User: The target is a DUF4440 domain-containing protein from Pseudomonadota.

Target sequence: MGQSAPGRFRHHRSQQRRGLMTRERREQEIRALIDDWTDAICNGDIKRVLENRTDDIVLYDVPEPLQSTGIKAYEATWSLFFDHNPAGPNRFCFRDIQIVAGEDVAYAFGRLVIGGGDAHCRLTLGLRRVNGEWKVTHEHHSMPIKLG

Starting minibinder: GLEDLSLEELRRRLSFIIYMEMIALSQVRSLAREYAERSGGLSEEEAERILRERVEEVFERRKKKVEKVIEEKQ

Structure prediction before any mutation:
């Protein structure tokens, strides 16, 4: 039972267990951040929408301008959003989310449902760990168009 | 109101309305299917035309309001 085979198995299992729990924890934290953010949007809670964004966030959105730099410009896009997309259940859903999380840098991406219905948009988030907490520092919305 | 916004803010608002229109138009076919089923008399093709026309009318009105203010400031 305590032969050299357990040693090799033990080392592999120990690395796998530590790696899995650490990575799983990082992914769980990011998924919780995303769930809180989309819940905030569905409830029209702009204060909560901003909570996990950095002051120097850069947003690439579909409409003009080319980019929005800083938390104030970011907030202004959400004010415009709510003017045209009333808050409510399922009014903003981030689906099929994939998370790639390192120790202090991560990204998440998936498909986005705006205003109900099907997912016609995409979302990518860039995150950094700041003072032990995950924060979104880049946000990129896109939507395909028909060419020609 | 709109008269209090700068030209830059008005252009941002117009661009955002166009984006919302793009999203609404992308939903038309799936909504048309549901509408035709509830109506009991409309084909999906006819329902799609009705919904598309309604979306276009609503968003044209919204765009025109902003465009008029932009024109007045120039």

All structures and binding outcomes here come from computation, not from measurement.

What does R62->I do to the binder?

Expert: It ranks far worse than the starting design, which remains the current lead. Binder R62 sits on helix 2 and only grazes target H84, yet with isoleucine there the binder cannot be placed reliably. So faint a contact does not explain so large a loss.

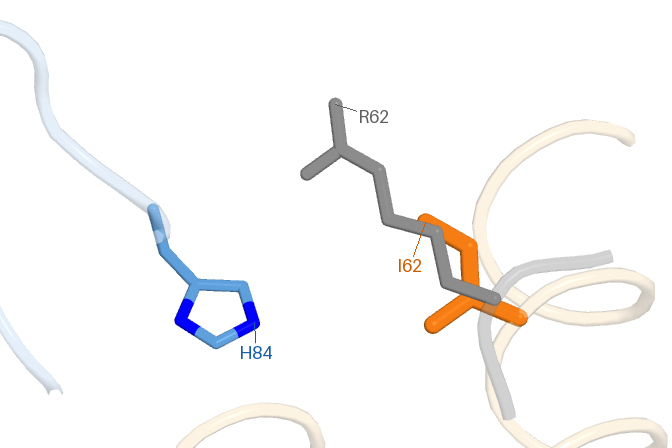
Binder mutation R62->I near target H84, overlaid on the earlier pose, with the old side chain gray, the new one orange and the target blue. The close-ups each come from a single predicted structure, whose polar contacts are dashed; the text goes by what most predictions agree on, which may be fewer bonds.

User: What about Q27->M, on helix 1?

Expert: This candidate is predicted to bind much more weakly. Binder Q27 hydrogen-bonds to the backbone of target loop residues G116 and D118 and rests against G117 and H120. Methionine yields no dependable pose, plausibly in part because it lacks the amide that makes those bonds.

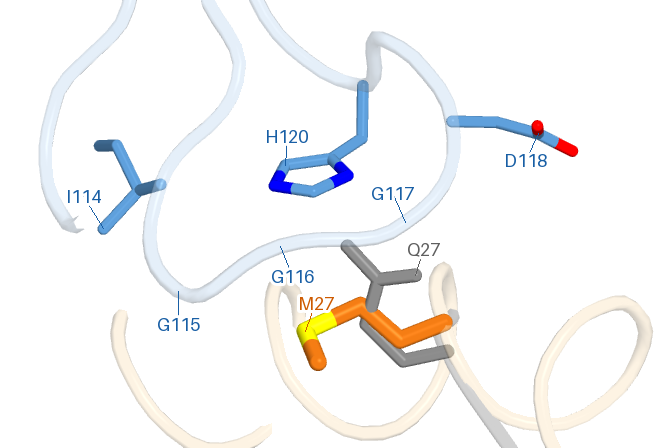
Q27->M beside target residues I114 to D118 and H120.

User: How does S26->A fare?

Expert: It ranks better and becomes the current lead. Both residues lie against target H120 and hydrogen-bond to it through the binder's backbone, so the contacts do not explain the gain. Alanine's greater preference for helices may steady helix 1.

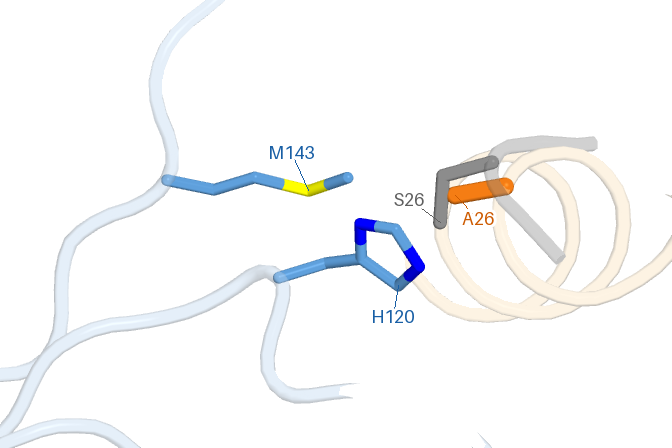
S26->A with target H120 and M143.

User: And I17->V?

Expert: It is predicted to be tolerated, ranking about level with the lead, which keeps I17. Valine is one carbon smaller but still reaches target H84 from helix 1, so that carbon seems to add little.

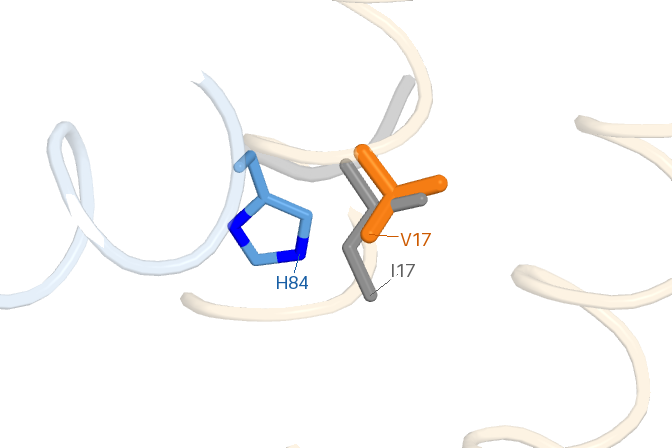
I17->V next to target H84.

User: What happens with I23->M?

Expert: The candidate is inferior by the score and is dropped. From helix 1, binder I23 nestles against target I114, C121 and M143. Methionine keeps the first two but loses M143, suggesting that a compact, branched side chain fits this hydrophobic patch better.

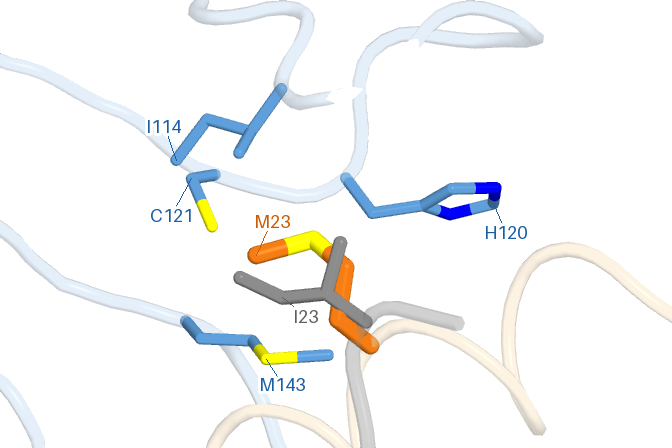
I23->M among target I114, H120, C121 and M143.

User: What does M20->F do?

Expert: It is predicted to bind more tightly, and joins A26 in the current lead. Binder M20 touches only target H84, whereas phenylalanine reaches F81, H84, N85 and I114. The broad ring probably fills the space between helix 1 and these residues more completely. The gain comes despite the loss of a salt bridge between binder R13 and target D83.

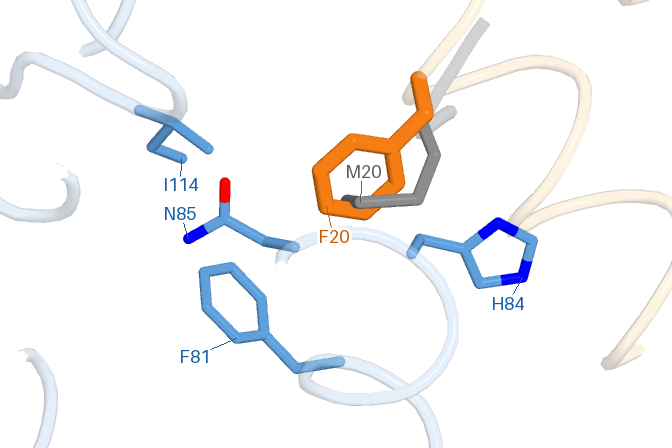
M20->F with target F81, H84, N85 and I114.

User: And the same side chain one turn along, I23->F?

Expert: That ranks worse, so I23 stays. The ring keeps target I114, C121 and M143 and adds H120, but binder Q27 rearranges: it gains a hydrogen bond to the target's G115 backbone while losing its bond to D118 and its packing against G117 and H120. Extra bulk may crowd this neighbor.

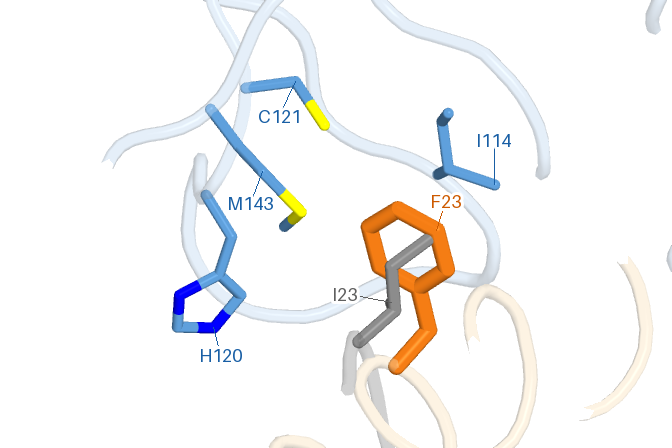
I23->F among target I114, H120, C121 and M143.

User: What comes of F16->Q + I23->T + Q27->L?

Expert: The combination is predicted to be severely damaging, and no reliable complex emerges. In the lead, binder F16 meets target P63, L80, F81 and H84, I23 covers its hydrophobic patch, and Q27 hydrogen-bonds to target G116, D118 and H120. The mutations make the two hydrophobic side chains polar and remove the amide, but their shares of the loss cannot be separated.

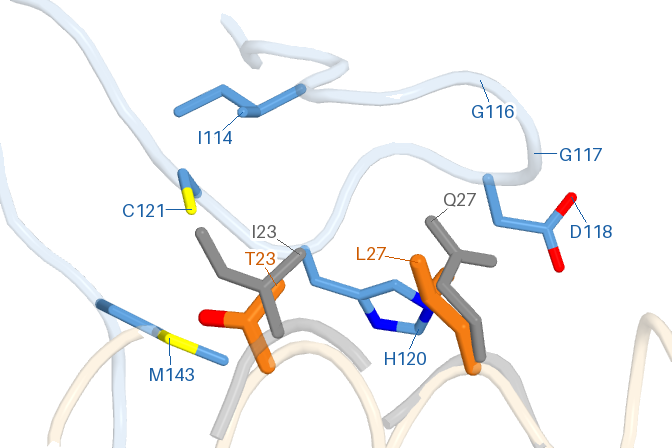
Q27->L and I23->T overlaid on the earlier pose, with target residues including I114, G116, D118, H120 and M143.

User: How about Q27->Y?

Expert: It is predicted to bind more weakly. Tyrosine still leans on target H120, but the glutamine's hydrogen bonds and its contact with G117 disappear. The hydroxyl, at the end of a long rigid ring, is probably poorly placed to replace the amide.

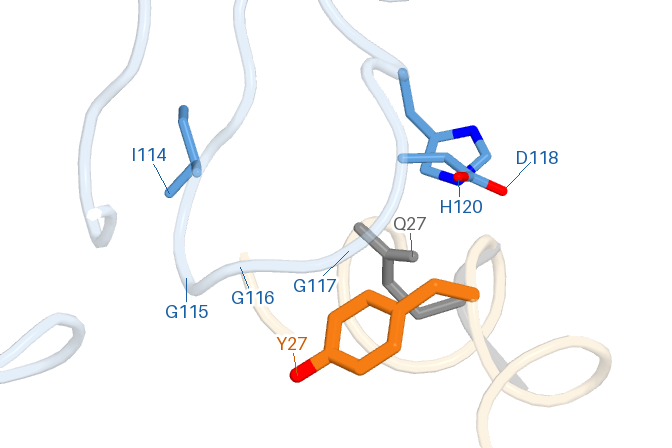
Q27->Y facing target I114 to D118 and H120.

User: What is the effect of R38->E?

Expert: It ranks about the same, and the lead is unchanged. Neither residue at this helix 1 position makes a lasting contact with the target, which likely explains why reversing the charge matters so little.

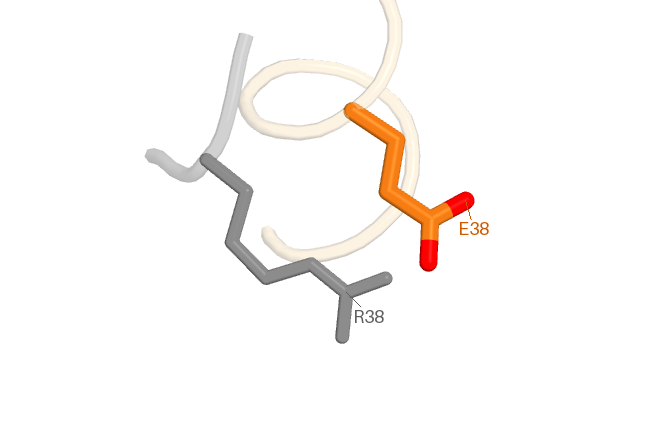
R38->E with the old binder overlaid on the new pose and no target residue near enough to draw.

User: And F16->M?

Expert: It is predicted to be tolerated, with no clear gain, so the lead keeps F16. Methionine touches the same target residues, P63, L80, F81 and H84, suggesting that an aromatic ring is not essential here. Elsewhere, binder R13 regains its salt bridge with target D83, while binder R12 loses its hydrogen bond to target T77 and its contact with L80.

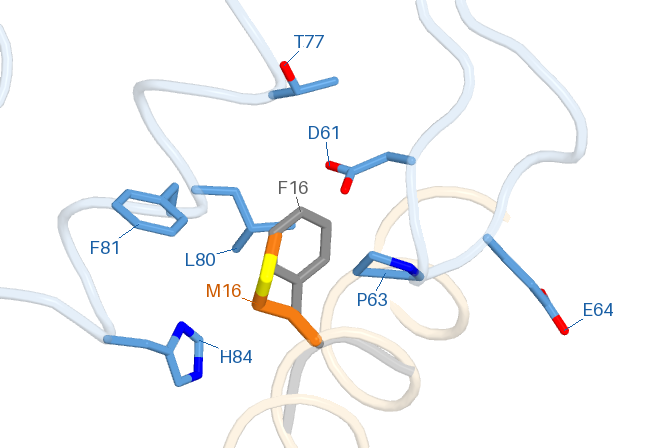
F16->M with target residues including P63, L80, F81 and H84.

User: How does R13->L + F16->L + A26->V compare?

Expert: It is far inferior by the score, with no trustworthy bound arrangement. In the lead, binder R13 lies against target L80, F16 spans from target P63 to H84, and A26 sits against target H120. Leucine may fit position 16 poorly, or valine may crowd H120 or weaken the helix, but no single mutation can be blamed.

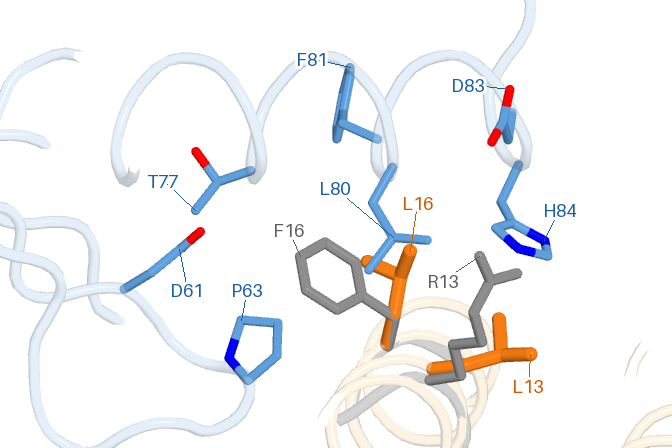
F16->L and R13->L with target residues including P63, L80, F81, D83 and H84.

User: What does F20->S give?

Expert: It ranks worse, and F20 is retained. Serine makes a hydrogen bond to target N85 but gives up the ring's packing against F81, H84, N85 and I114. Binder Y19 and I23 also lose target C121, and binder F16 trades target H84 for T77. The new bond and a restored salt bridge from binder R13 to target D83 apparently cannot make up for the missing bulk.

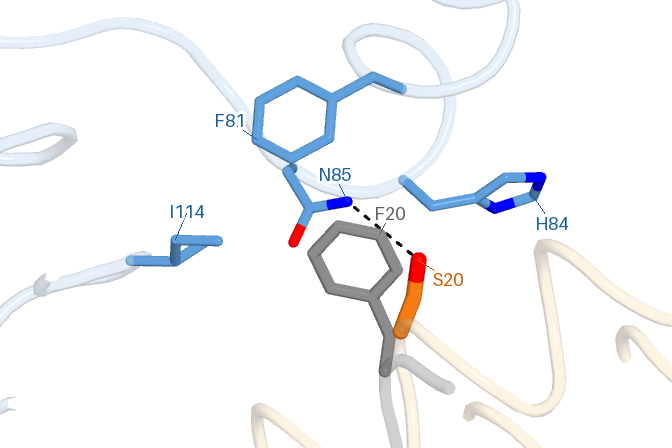
F20->S with target F81, H84, N85 and I114.

User: What about Q27->P?

Expert: The mutation is predicted to be damaging. Proline holds none of the glutamine's contacts with the target loop or H120, and binder I23 loses target C121. Lacking a backbone NH, proline may also distort helix 1.

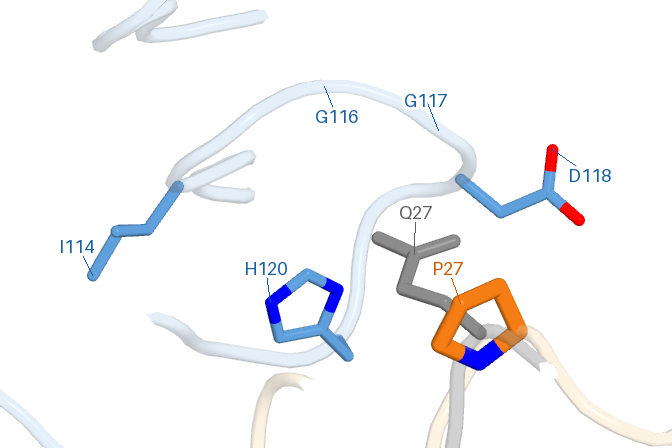
Q27->P near target I114, G116, G117, D118 and H120.

User: And S15->D + Y19->W + M22->E?

Expert: This candidate is predicted to bind far more weakly. Binder D15 still touches target E64 but loses serine's hydrogen bond to its backbone and the contact with P63. Binder W19 keeps target V62 and P63 while exchanging C121 and M143 for F81 and I114. Binder E22 stays against target M143, and binder R13 regains target D83. Putting carboxylates beside acidic E64 and nonpolar M143 could be costly, though the mutations are not tested separately.

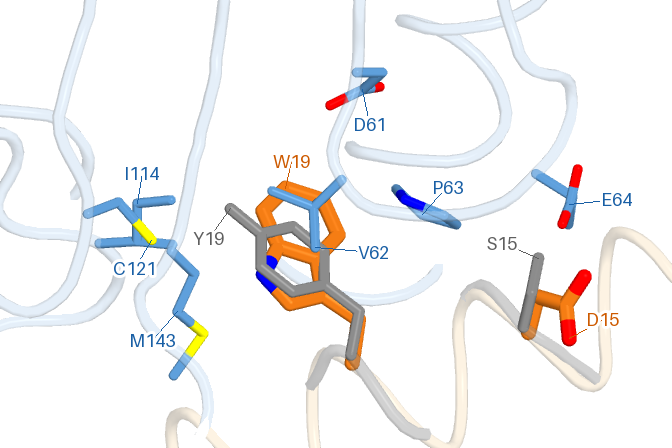
Y19->W and S15->D with target D61 to E64, I114, C121 and M143.

User: What does Q27->L do on its own?

Expert: It is inferior by the score. Leucine keeps contact with target G117 and H120, but its side chain cannot form hydrogen bonds. Binder R12 also loses its bond to target T77, and binder F16 loses target H84. Together with methionine, tyrosine and proline, this suggests that position 27 depends on well-placed polar groups.

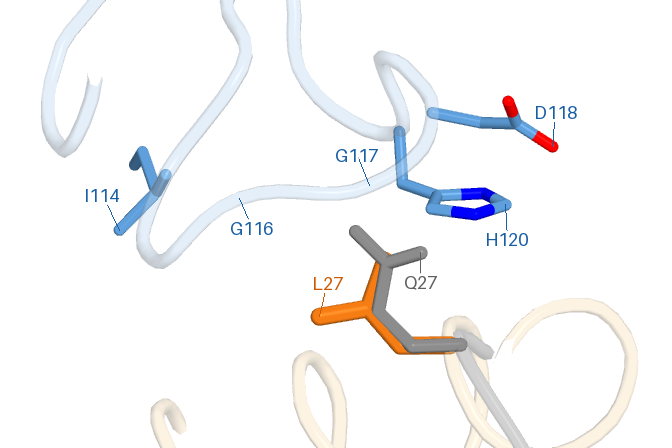
Q27->L beside target I114, G116, G117, D118 and H120.

User: How does F16->W + Q27->N + R38->E fare?

Expert: It is predicted to be advantageous, and all three mutations enter the current lead. Binder W16 presents a larger ring to the same target residues, P63, L80, F81 and H84. Binder N27, a shorter amide, preserves the hydrogen bonds to target G116, D118 and H120 and the contact with G117, though it no longer packs against H120. Binder R12 exchanges its bond to target T77 for one to the E64 backbone, and also rests against E64.

Binder E38 still has no stable target contact and makes little difference alone. The gain therefore probably involves W16, N27 or both, but neither is isolated.

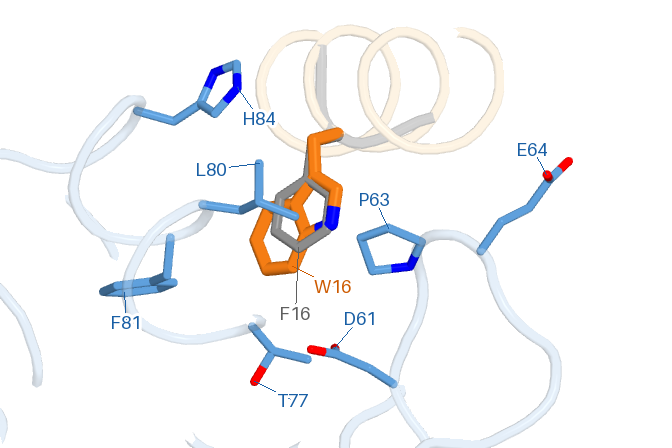
F16->W with target residues including P63, E64, L80, F81 and H84.

User: What about Y19->E + N27->Q + R29->L?

Expert: It ranks far worse, and the lead stands. Binder E19 keeps target V62 and P63, loses C121 and M143, and brings a negative charge close to target D61. Binder Q27 bonds to the target's G116 backbone and touches H120, but lacks asparagine's bonds to D118 and H120. Binder L29 removes a like-charge pairing with target K146 without making a contact of its own, and binder M22 picks up target I145. Repulsion and lost packing at position 19 are a plausible cause, though the combination cannot establish that.

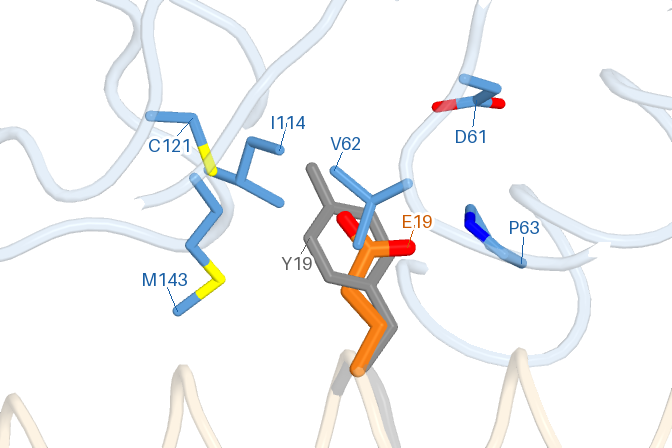
Y19->E with target D61, V62, P63, I114, C121 and M143.

User: Which design is best overall?

Expert: The one carrying F16->W + M20->F + S26->A + Q27->N + R38->E. It ranks far better than the start, and its interface is predicted with confidence.

Final sequence: GLEDLSLEELRRRLSWIIYFEMIALANVRSLAREYAEESGGLSEEEAERILRERVEEVFERRKKKVEKVIEEKQ

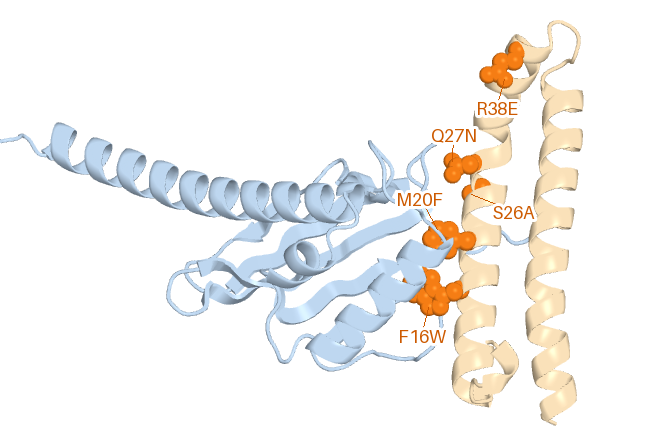
The whole final complex, with the target pale blue, the binder pale orange and the side chains that differ from the start as orange spheres.

User: What does this target want from a binder?

Expert: The predictions favor one helix with a hydrophobic center and hydrogen bonds at both ends of the contact surface. In the center, binder position 16 suits a large hydrophobic residue against target P63, L80, F81 and H84: tryptophan is in the best design, while phenylalanine and methionine rank alike. Position 20 favors phenylalanine, bridging target F81, H84, N85 and I114. Position 23 favors isoleucine over methionine or phenylalanine against target I114, C121 and M143. Binder I17, Y19 and M22 complete this face, with valine tolerated at 17.

At one end, binder R12 and S15 hydrogen-bond to the backbone of target E64. At the other, the predictions favor alanine at 26 against target H120 and an amide at 27 bonding to the target's G116 and D118 backbone, with binder S30 also bonding to D118. Position 38 accepts either charge.

They disfavor removing the amide at 27, shrinking 20 to serine, enlarging 23, and replacing binder R62 with isoleucine despite its marginal contact. On evidence from combined mutations only, they also argue against polar residues on the hydrophobic face and acidic ones near target D61 and E64.